Q: The target is the cell division protein FtsZ from Enterobacteriaceae, possibly just one domain: MFRWPGDIGRHEDEMTNYGTTTLPRTSVVPGMLVKYQGRTYRASANVGKGLYLFTLFERLRTTNDEIEVYLNQHGKPATH

The starting nanobody, numbered sequentially rather than by an antibody scheme, is: QVQLVESGGGMVQPGGSLRLSCAASGFTFSSYEMSWVRRAPGKGPEWVSDISAGGDETYYADSVKGRFTISRDNAKNTLYLQMNSLKPEDTALYYCVKDTPVDQPAPLSWGQGTQVTVSS

Predicted structure:
Amino acid sequence: MFRWPGDIGRHEDEMTNYGTTTLPRTSVVPGMLVKYQGRTYRASANVGKGLYLFTLFERLRTTNDEIEVYLNQHGKPATH
Amino acid sequence: QVQLVESGGGMVQPGGSLRLSCAASGFTFSSYEMSWVRRAPGKGPEWVSDISAGGDETYYADSVKGRFTISRDNAKNTLYLQMNSLKPEDTALYYCVKDTPVDQPAPLSWGQGTQVTVSS
């Protein structure tokens, strides 16, 4: 079963936080973990109307030029 | 209360076609953009397609462009997705959603959806 960051059964204090970085929106690909307004989303489609972001319980799209993404242990954008 | 009821899914072989429907009630359907979103086994939600309120502008994820056609009938409060040239990677539960607002998180409520299974 797929699990999202912040999903049921996950405690955020148990995750190792390797920081975030800011990318141009055009560089965000599906699966990247995005920090938006203090919440964690998974990136989906990135099209002319914007970048689509999902949790299990919320959706939005953003047209911001710069997107904050989480990093993995290797300093690369985290994906899930 | 907003109600969206998806139908038209089924099992098909690769290369097959299906037409999904979404019956809408509880809001002024013709005033809102509508979207199709899908959830594959083991994956999070994936946006598929949008259609403008009047039906004159359509948008597609790259993975479905050229194969899927979104449409609506505002007189019947119904949203459609014609899916052609289906591939195994299209296997998912498909849901219709009312709008995906810019920079304002909107709640997702996962009803039953309609299952599409593409398998040889």
């Amino acid at each position: 079963m797929f699990r999202w960051p912040g999903d049921i059964g996950r405690h955020e204090d148990e995750m190792t936080n390797y920081g975030t970085t800011t990318l141009p929106r055009t560089s965000v690909v599906p699966g990247m973990l995005v920090k938006y307004q203090g919440r964690t989303y998974r990136a989906s489609a990135n099209v002319g109307k914007g970048l689509y972001l999902f949790t299990l319980f919320e959706r939005l799209r953003t047209t911001n030029d710069e997107i904050e993404v989480y990093l993995n242990q290797h300093g690369k954008p985290a994906t899930h | 209360q907003v109600q969206l009821v998806e139908s038209g899914g089924g099992m098909v072989q690769p290369g097959g076609s299906l037409r999904l429907s979404c019956a809408a009630s509880g809001f002024t359907f013709s005033s809102y953009e509508m979207s199709w979103v899908r959830r594959a086994p083991g994956k999070g939600p994936e946006w598929v397609s949008d259609i403008s309120a009047g039906g004159d502008e359509t948008y597609y994820a790259d993975s479905v462009k050229g194969r899927f056609t979104i449409s609506r009938d505002n007189a019947k409060n119904t949203l459609y997705l014609q899916m052609n040239s289906l591939k195994p990677e299209d296997t998912a539960l498909y849901y219709c959603v009312k709008d995906t607002p810019v920079d304002q998180p909107a709640p997702l409520s996962w009803g039953q959806g309609t299952q599409v299974t593409v398998s040889s």

A: The structures, and every verdict on whether a change helps, harms or preserves binding, are computed rather than measured.

Q: What is your best estimate of whether D103Y/A106W strengthens, weakens or preserves binding?

A: It weakens it greatly, by this prediction. In the binder's CDR3 loop, Asp103 hydrogen-bonds to target Tyr36 and Thr62, while Ala106 lies against target Arg59, backbone bonded to backbone. Two bulky aromatics may not fit there, but the candidate cannot be placed reliably on the target. The starting design remains the reference, the one to beat.

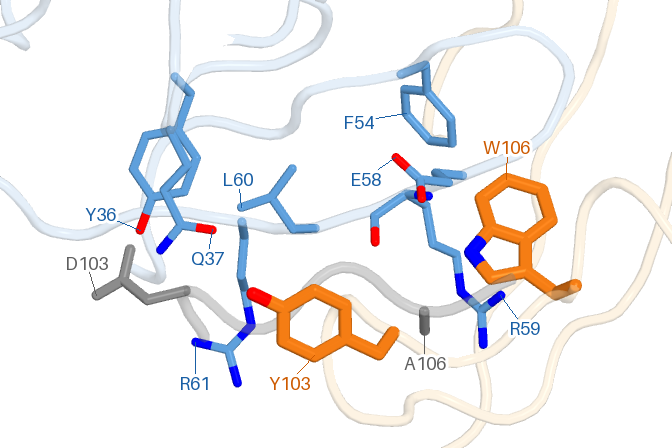
D103Y/A106W laid onto the reference pose near target Tyr36 and Arg59, with old side chains gray, new ones orange and target residues blue. These views use one predicted model apiece and draw its polar contacts as dashes; the description keeps to bonds found in a majority of the models.

Q: What happens to affinity when L108K is introduced?

A: Predicted affinity falls. Leu108 in CDR3 nestles among target Phe54, Phe57, Glu58 and Arg59. No dependable structure emerges for lysine, but burying its charge beside two aromatic rings and an arginine is probably costly.

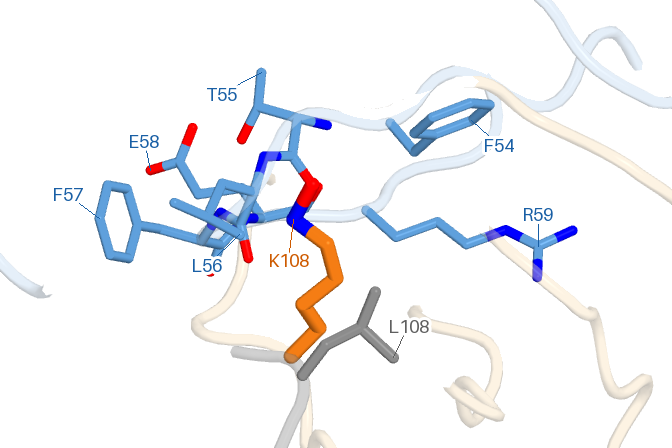
L108K beside target Phe54, Phe57 and Arg59.

Q: Would P105N/A106F outcompete the reference?

A: No, it is predicted to lose badly. Binder Pro105 rests on target Glu58, next to Ala106 on target Arg59. Asparagine may relax the loop and phenylalanine may crowd the backbone pairing, though the new arrangement is uncertain and neither can be blamed alone.

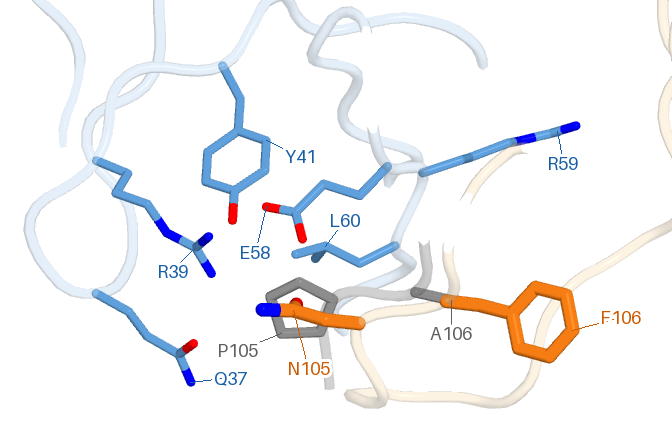
P105N/A106F near target Glu58, Arg59 and Leu60.

Q: Would D99Y/T100L tighten or loosen the grip?

A: Loosen it, as modelled. In CDR3, the Asp99 backbone bonds to target Arg59, while Thr100 hydrogen-bonds to that arginine and touches target Tyr52, Leu60 and Arg61. The new contacts are unclear, but giving up an acid and a hydroxyl may suit this basic patch poorly.

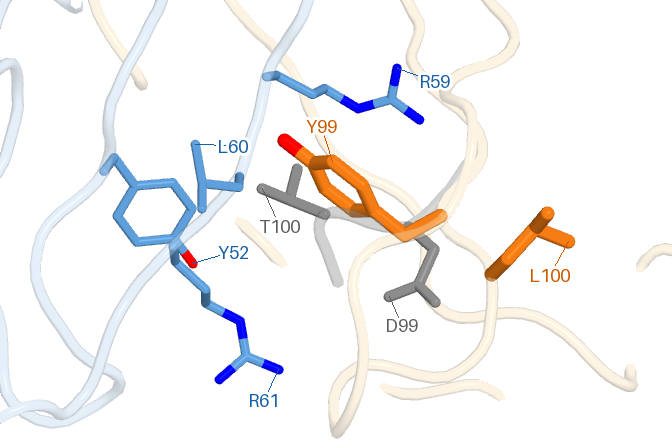
D99Y/T100L laid onto the reference pose near target Tyr52, Arg59 and Arg61.

Q: Does D103T/L108R strengthen, weaken or preserve binding?

A: It weakens predicted binding sharply, leaving no trustworthy pose. Threonine may not reproduce the bonds from Asp103 to target Tyr36 and Thr62, and arginine brings positive charge where Leu108 meets target Phe54 and Arg59. Either could be responsible.

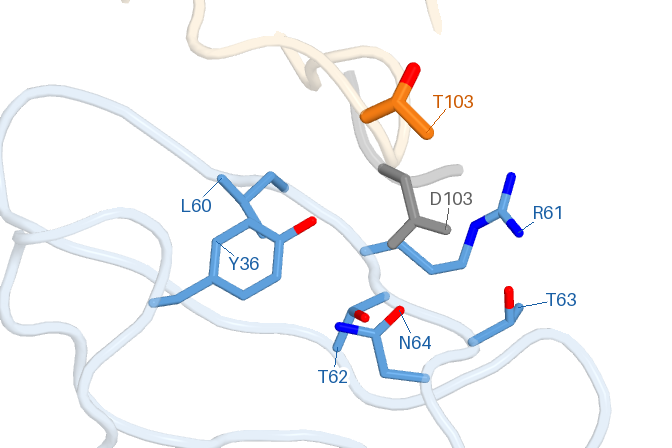
The D103T substitution near target Tyr36 and Thr62.

Q: How does affinity respond to D103R/A106H?

A: It is expected to fall. Arginine reverses the charge facing target Tyr36 and Thr62, and histidine adds bulk where alanine fits against target Arg59. Both are plausible causes, but the candidate's placement is too uncertain to say more.

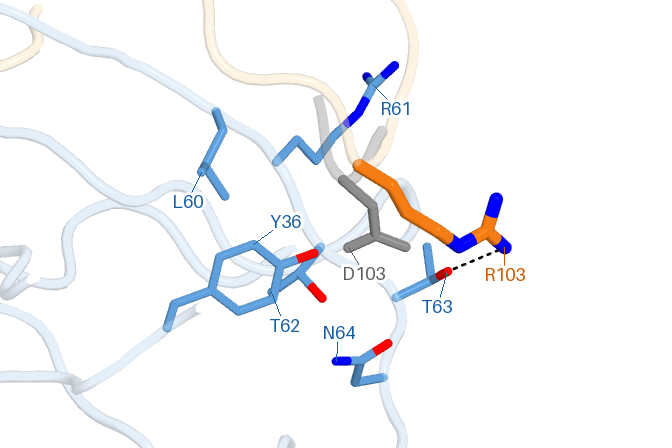
The D103R substitution near target Tyr36, Arg61 and Thr62.

Q: Would K98R/P105G outcompete the reference?

A: No, it loses by a wide predicted margin. Lys98 in CDR3 bonds to target Arg59 through its backbone, which arginine could also do. Glycine removes the ring touching target Glu58 and may make the loop too flexible, although no reliable structure confirms this.

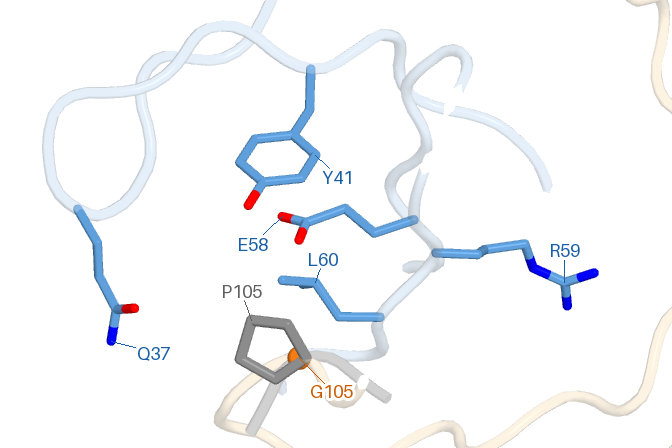
The P105G substitution near target Glu58 and Leu60.

Q: Would P107R tighten or loosen the grip?

A: Neither, by this prediction, so the reference stays. The backbone bond from binder Pro107 to target Arg59 disappears, and Arg107 only grazes target Phe57. Elsewhere, binder Asp99 gains salt bridges to target Arg59 and Arg61, while binder Glu33 loses its bridge to the latter. The gains and losses may cancel.

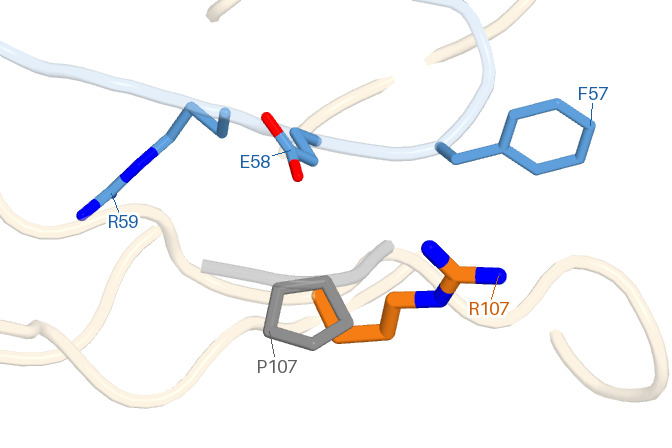
P107R near target Phe57, Glu58 and Arg59.

Q: What is your estimate for Q104R/A106G?

A: Computed binding weakens greatly, with no clear pose. Binder Gln104 only brushes target Arg59 and Leu60, but arginine there could meet charge repulsion. Glycine removes the Ala106 methyl group and may unsettle the backbone pairing with target Arg59.

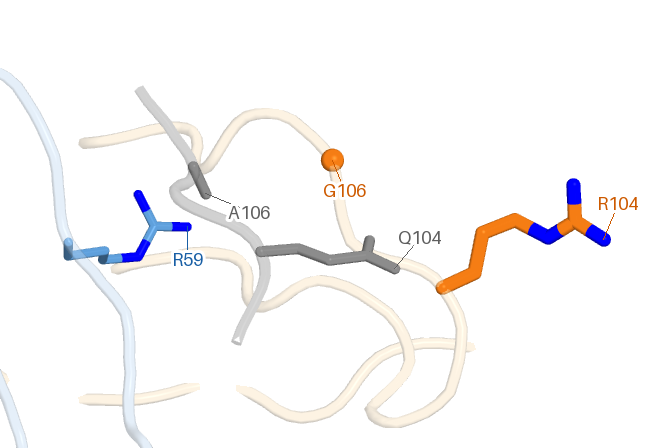
Q104R/A106G laid onto the reference pose beside target Arg59.

Q: What happens to affinity with L108A?

A: Modelled affinity falls. The bound geometry is uncertain, but alanine is probably too short to fill the space leucine occupies against target Phe54 and Phe57. Together with L108K, this suggests the site needs nonpolar bulk.

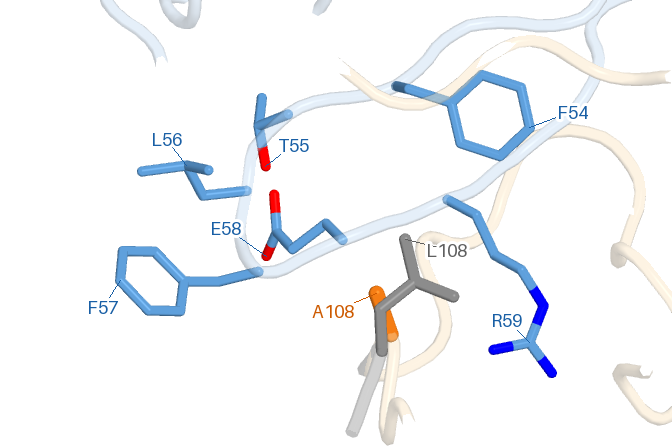
L108A beside target Phe54 and Phe57.

Q: Would P101F/V102P outcompete the reference?

A: Plausibly not; they are predicted to be evenly matched, so neither substitution is kept. Binder Pro101 shares a backbone bond with target Arg61, whereas Phe101 finds no lasting contact. Pro102 leans on that arginine as valine does. New salt bridges from binder Asp99 to target Lys49 and Arg61 may offset the loss.

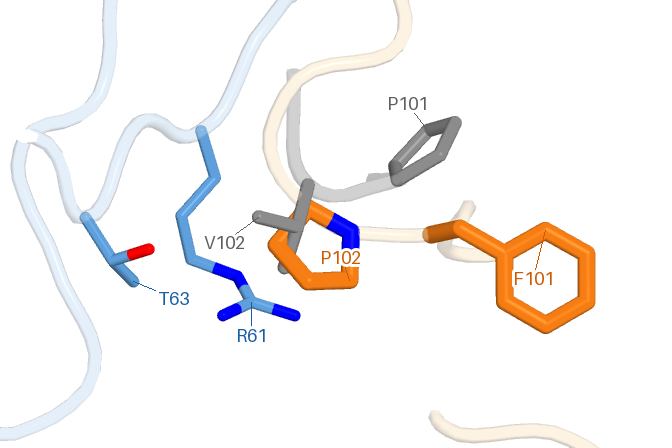
P101F/V102P near target Arg61 and Thr63.

Q: Would V102I/A106G tighten or loosen the grip?

A: Loosen it severely, as computed, and the pose becomes unreliable. Isoleucine enlarges the side chain touching target Arg61, while glycine removes the one against target Arg59. Every candidate replacing Ala106 so far fares poorly, though always with a second substitution present.

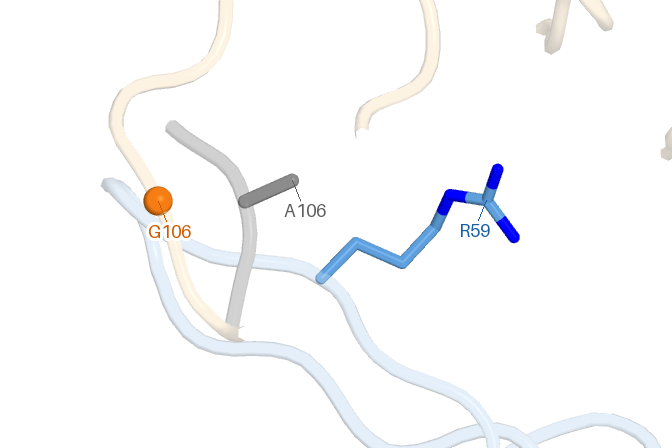
The A106G substitution beside target Arg59.

Q: Does P101F/P105G strengthen, weaken or preserve binding?

A: Weakens it, by this prediction. The binder gives up two prolines, one backbone-bonded to target Arg61 and one touching target Glu58. The replacements cannot be located with confidence, but a floppier CDR3 would plausibly cost more to order on binding.

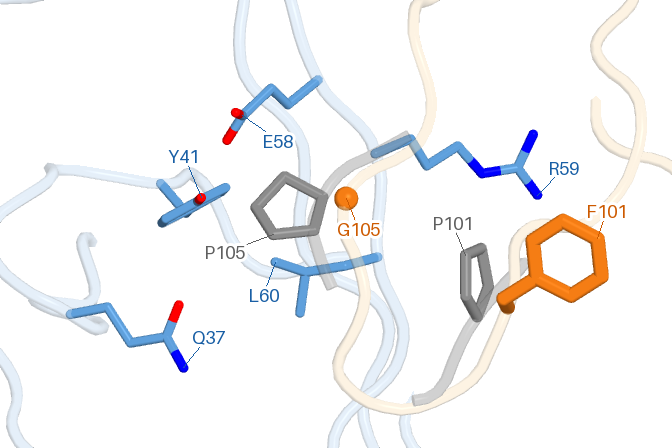
P101F/P105G with target Glu58, Arg59 and Leu60.

Q: What happens to affinity when V102P/L108I is introduced?

A: Predicted affinity rises, and this becomes the reference. Pro102 keeps the contact with target Arg61, and Ile108 keeps all of leucine's, including the backbone bond to target Phe57. The differences lie elsewhere: binder Asp99 gains salt bridges to target Lys49 and Arg59, and binder Asp103 reaches the backbone of target Thr63. Backbone bonds from binder Lys98 and Asp99 to target Arg59 are lost, as is the bridge from binder Glu33 to target Arg61. The loop may be settling into a more favorable shape.

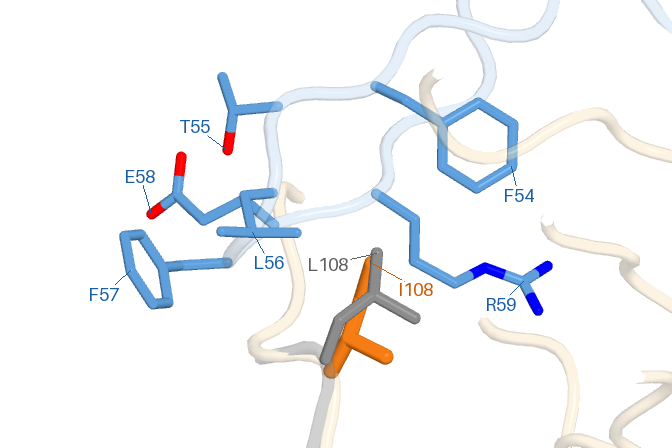
The L108I substitution among target Phe54, Phe57 and Arg59.

Q: Would P102V outcompete this reference?

A: No, it is predicted to lose heavily, so proline stays. Valine still touches target Arg61, but binder Asp99 loses target Lys49 and binder Asp103 loses target Thr63. This reversal isolates Pro102, which probably helps by restricting the backbone and positioning its neighbors. The benefit may depend on context, since P101F/V102P only breaks even.

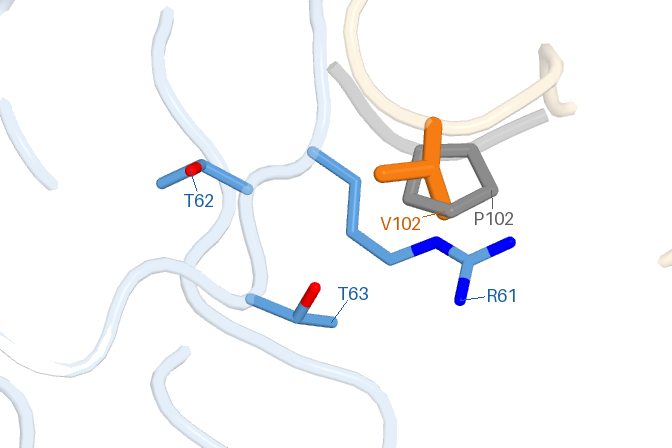
P102V near target Arg61, Thr62 and Thr63.

Q: Would D103E/P105V tighten or loosen the grip?

A: Tighten it, as modelled, and both substitutions join the reference. Glu103 retains aspartate's charge and its hydrogen bonds to target Tyr36, Thr62 and Thr63. Val105 touches target Glu58 and Leu60, where proline in the outgoing reference meets only Leu60. The backbone of binder Lys98 also regains target Arg59. Broader packing may contribute, but neither substitution is tested alone.

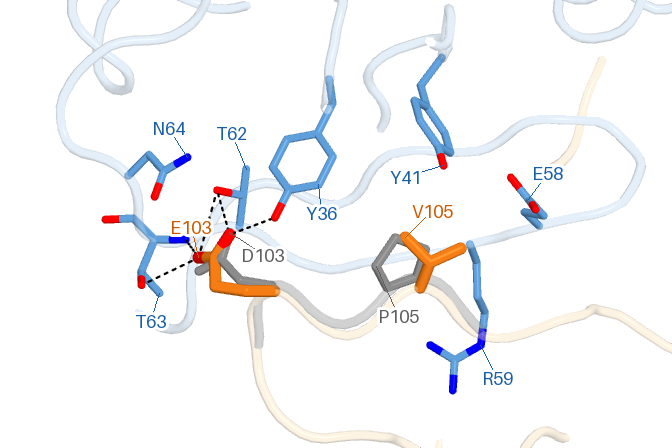
D103E/P105V near target Tyr36, Glu58, Thr62 and Thr63.

Q: What is your best estimate for D50Y/P107V?

A: It preserves predicted binding, and the reference is unchanged. Asp50 in CDR2 forms a salt bridge with target Lys49 and a hydrogen bond with target Tyr52. Tyrosine instead lies against that lysine and hydrogen-bonds to it, perhaps a fair exchange. Val107, like proline, only skims target Phe57.

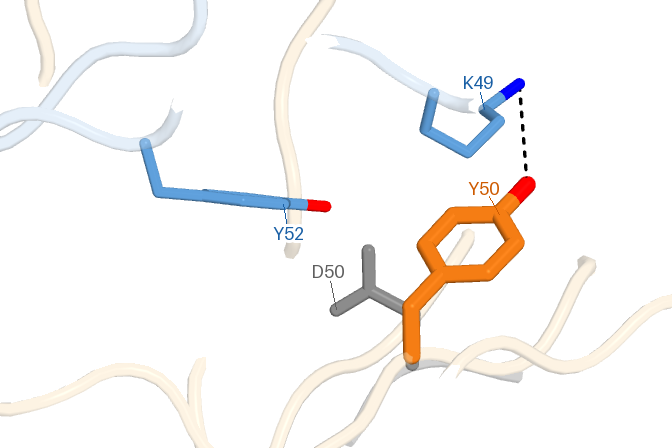
The D50Y substitution beside target Lys49 and Tyr52.

Q: What does E33D do to affinity?

A: Computed affinity rises, making this the reference. The shorter acid in CDR1 keeps its salt bridge to target Lys49. Binder Tyr59 gains contact with target Val47 and Gly48, and binder Ala106 with target Arg59, while binder Asp50 loses target Tyr52 and binder Asp99 loses target Arg59. A closer fit is possible, but these mixed changes do not fully explain the gain.

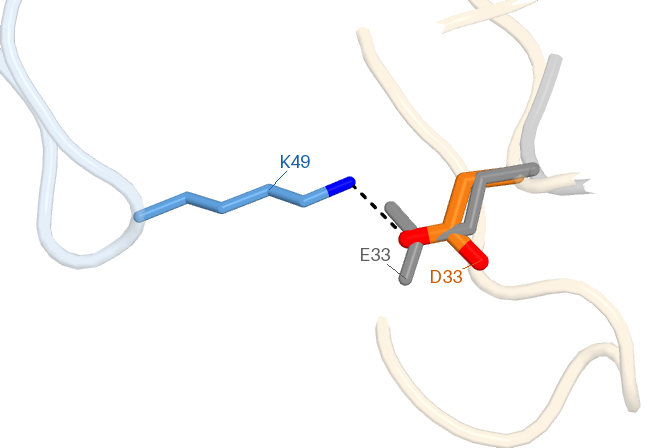
E33D beside target Lys49.

Q: Would D50R outcompete the reference?

A: No, it is expected to lose by a large margin. Asp50 pairs with target Lys49, whereas arginine, despite a hydrogen bond to target Tyr52, puts positive charge near target Arg61. Binder Asp33 and Asp99 also lose their salt bridges, suggesting that one reversed charge disrupts the whole network.

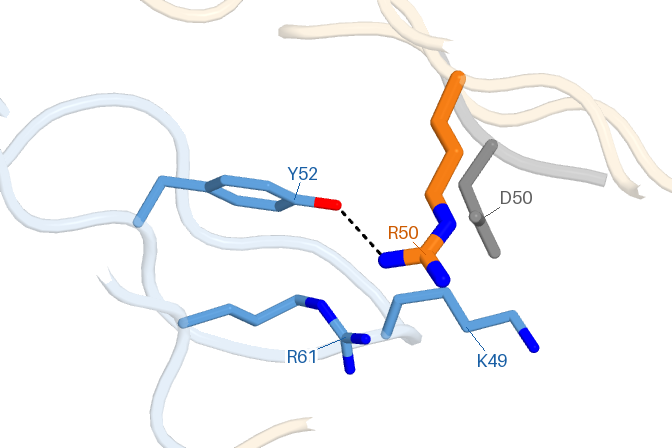
D50R among target Lys49, Tyr52 and Arg61.

Q: Which design comes out best overall?

A: The one carrying E33D/V102P/D103E/P105V/L108I, predicted to bind far better than the start, with a confidently modelled interface: QVQLVESGGGMVQPGGSLRLSCAASGFTFSSYDMSWVRRAPGKGPEWVSDISAGGDETYYADSVKGRFTISRDNAKNTLYLQMNSLKPEDTALYYCVKDTPPEQVAPISWGQGTQVTVSS

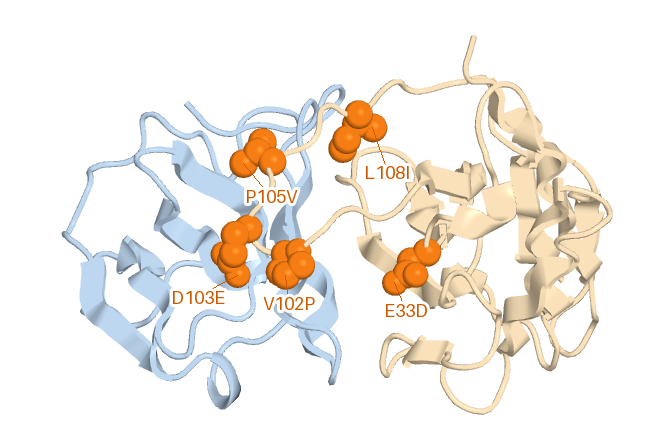
The whole final complex, with the target pale blue, the binder pale orange and side chains that differ from the start as orange spheres.

Q: What does this target want from a binder?

A: The predictions favor acids facing its basic patch: binder Asp33, Asp50 and Asp99 around target Lys49, with Asp99 also reaching target Arg61. Tyrosine appears tolerable at binder position 50. Another acid at 103 bonds to target Tyr36, Thr62 and Thr63.

They also favor a CDR3 shaped to pair its backbone with target Phe57, Arg59 and Arg61, with proline at 102, valine at 105, small alanine at 106 and a branched nonpolar residue at 108. Position 107 seems permissive. In the binder's framework, Val37, Pro45 and Trp47 cover target Phe54, though no substitution tests them.

They disfavor positive charge at binder positions 50 and 108, and a small side chain at 108. Less certainly, because the evidence comes from paired substitutions, they disfavor losing the acids at 99 and 103, glycine at 105, and either glycine or a bulky ring at 106.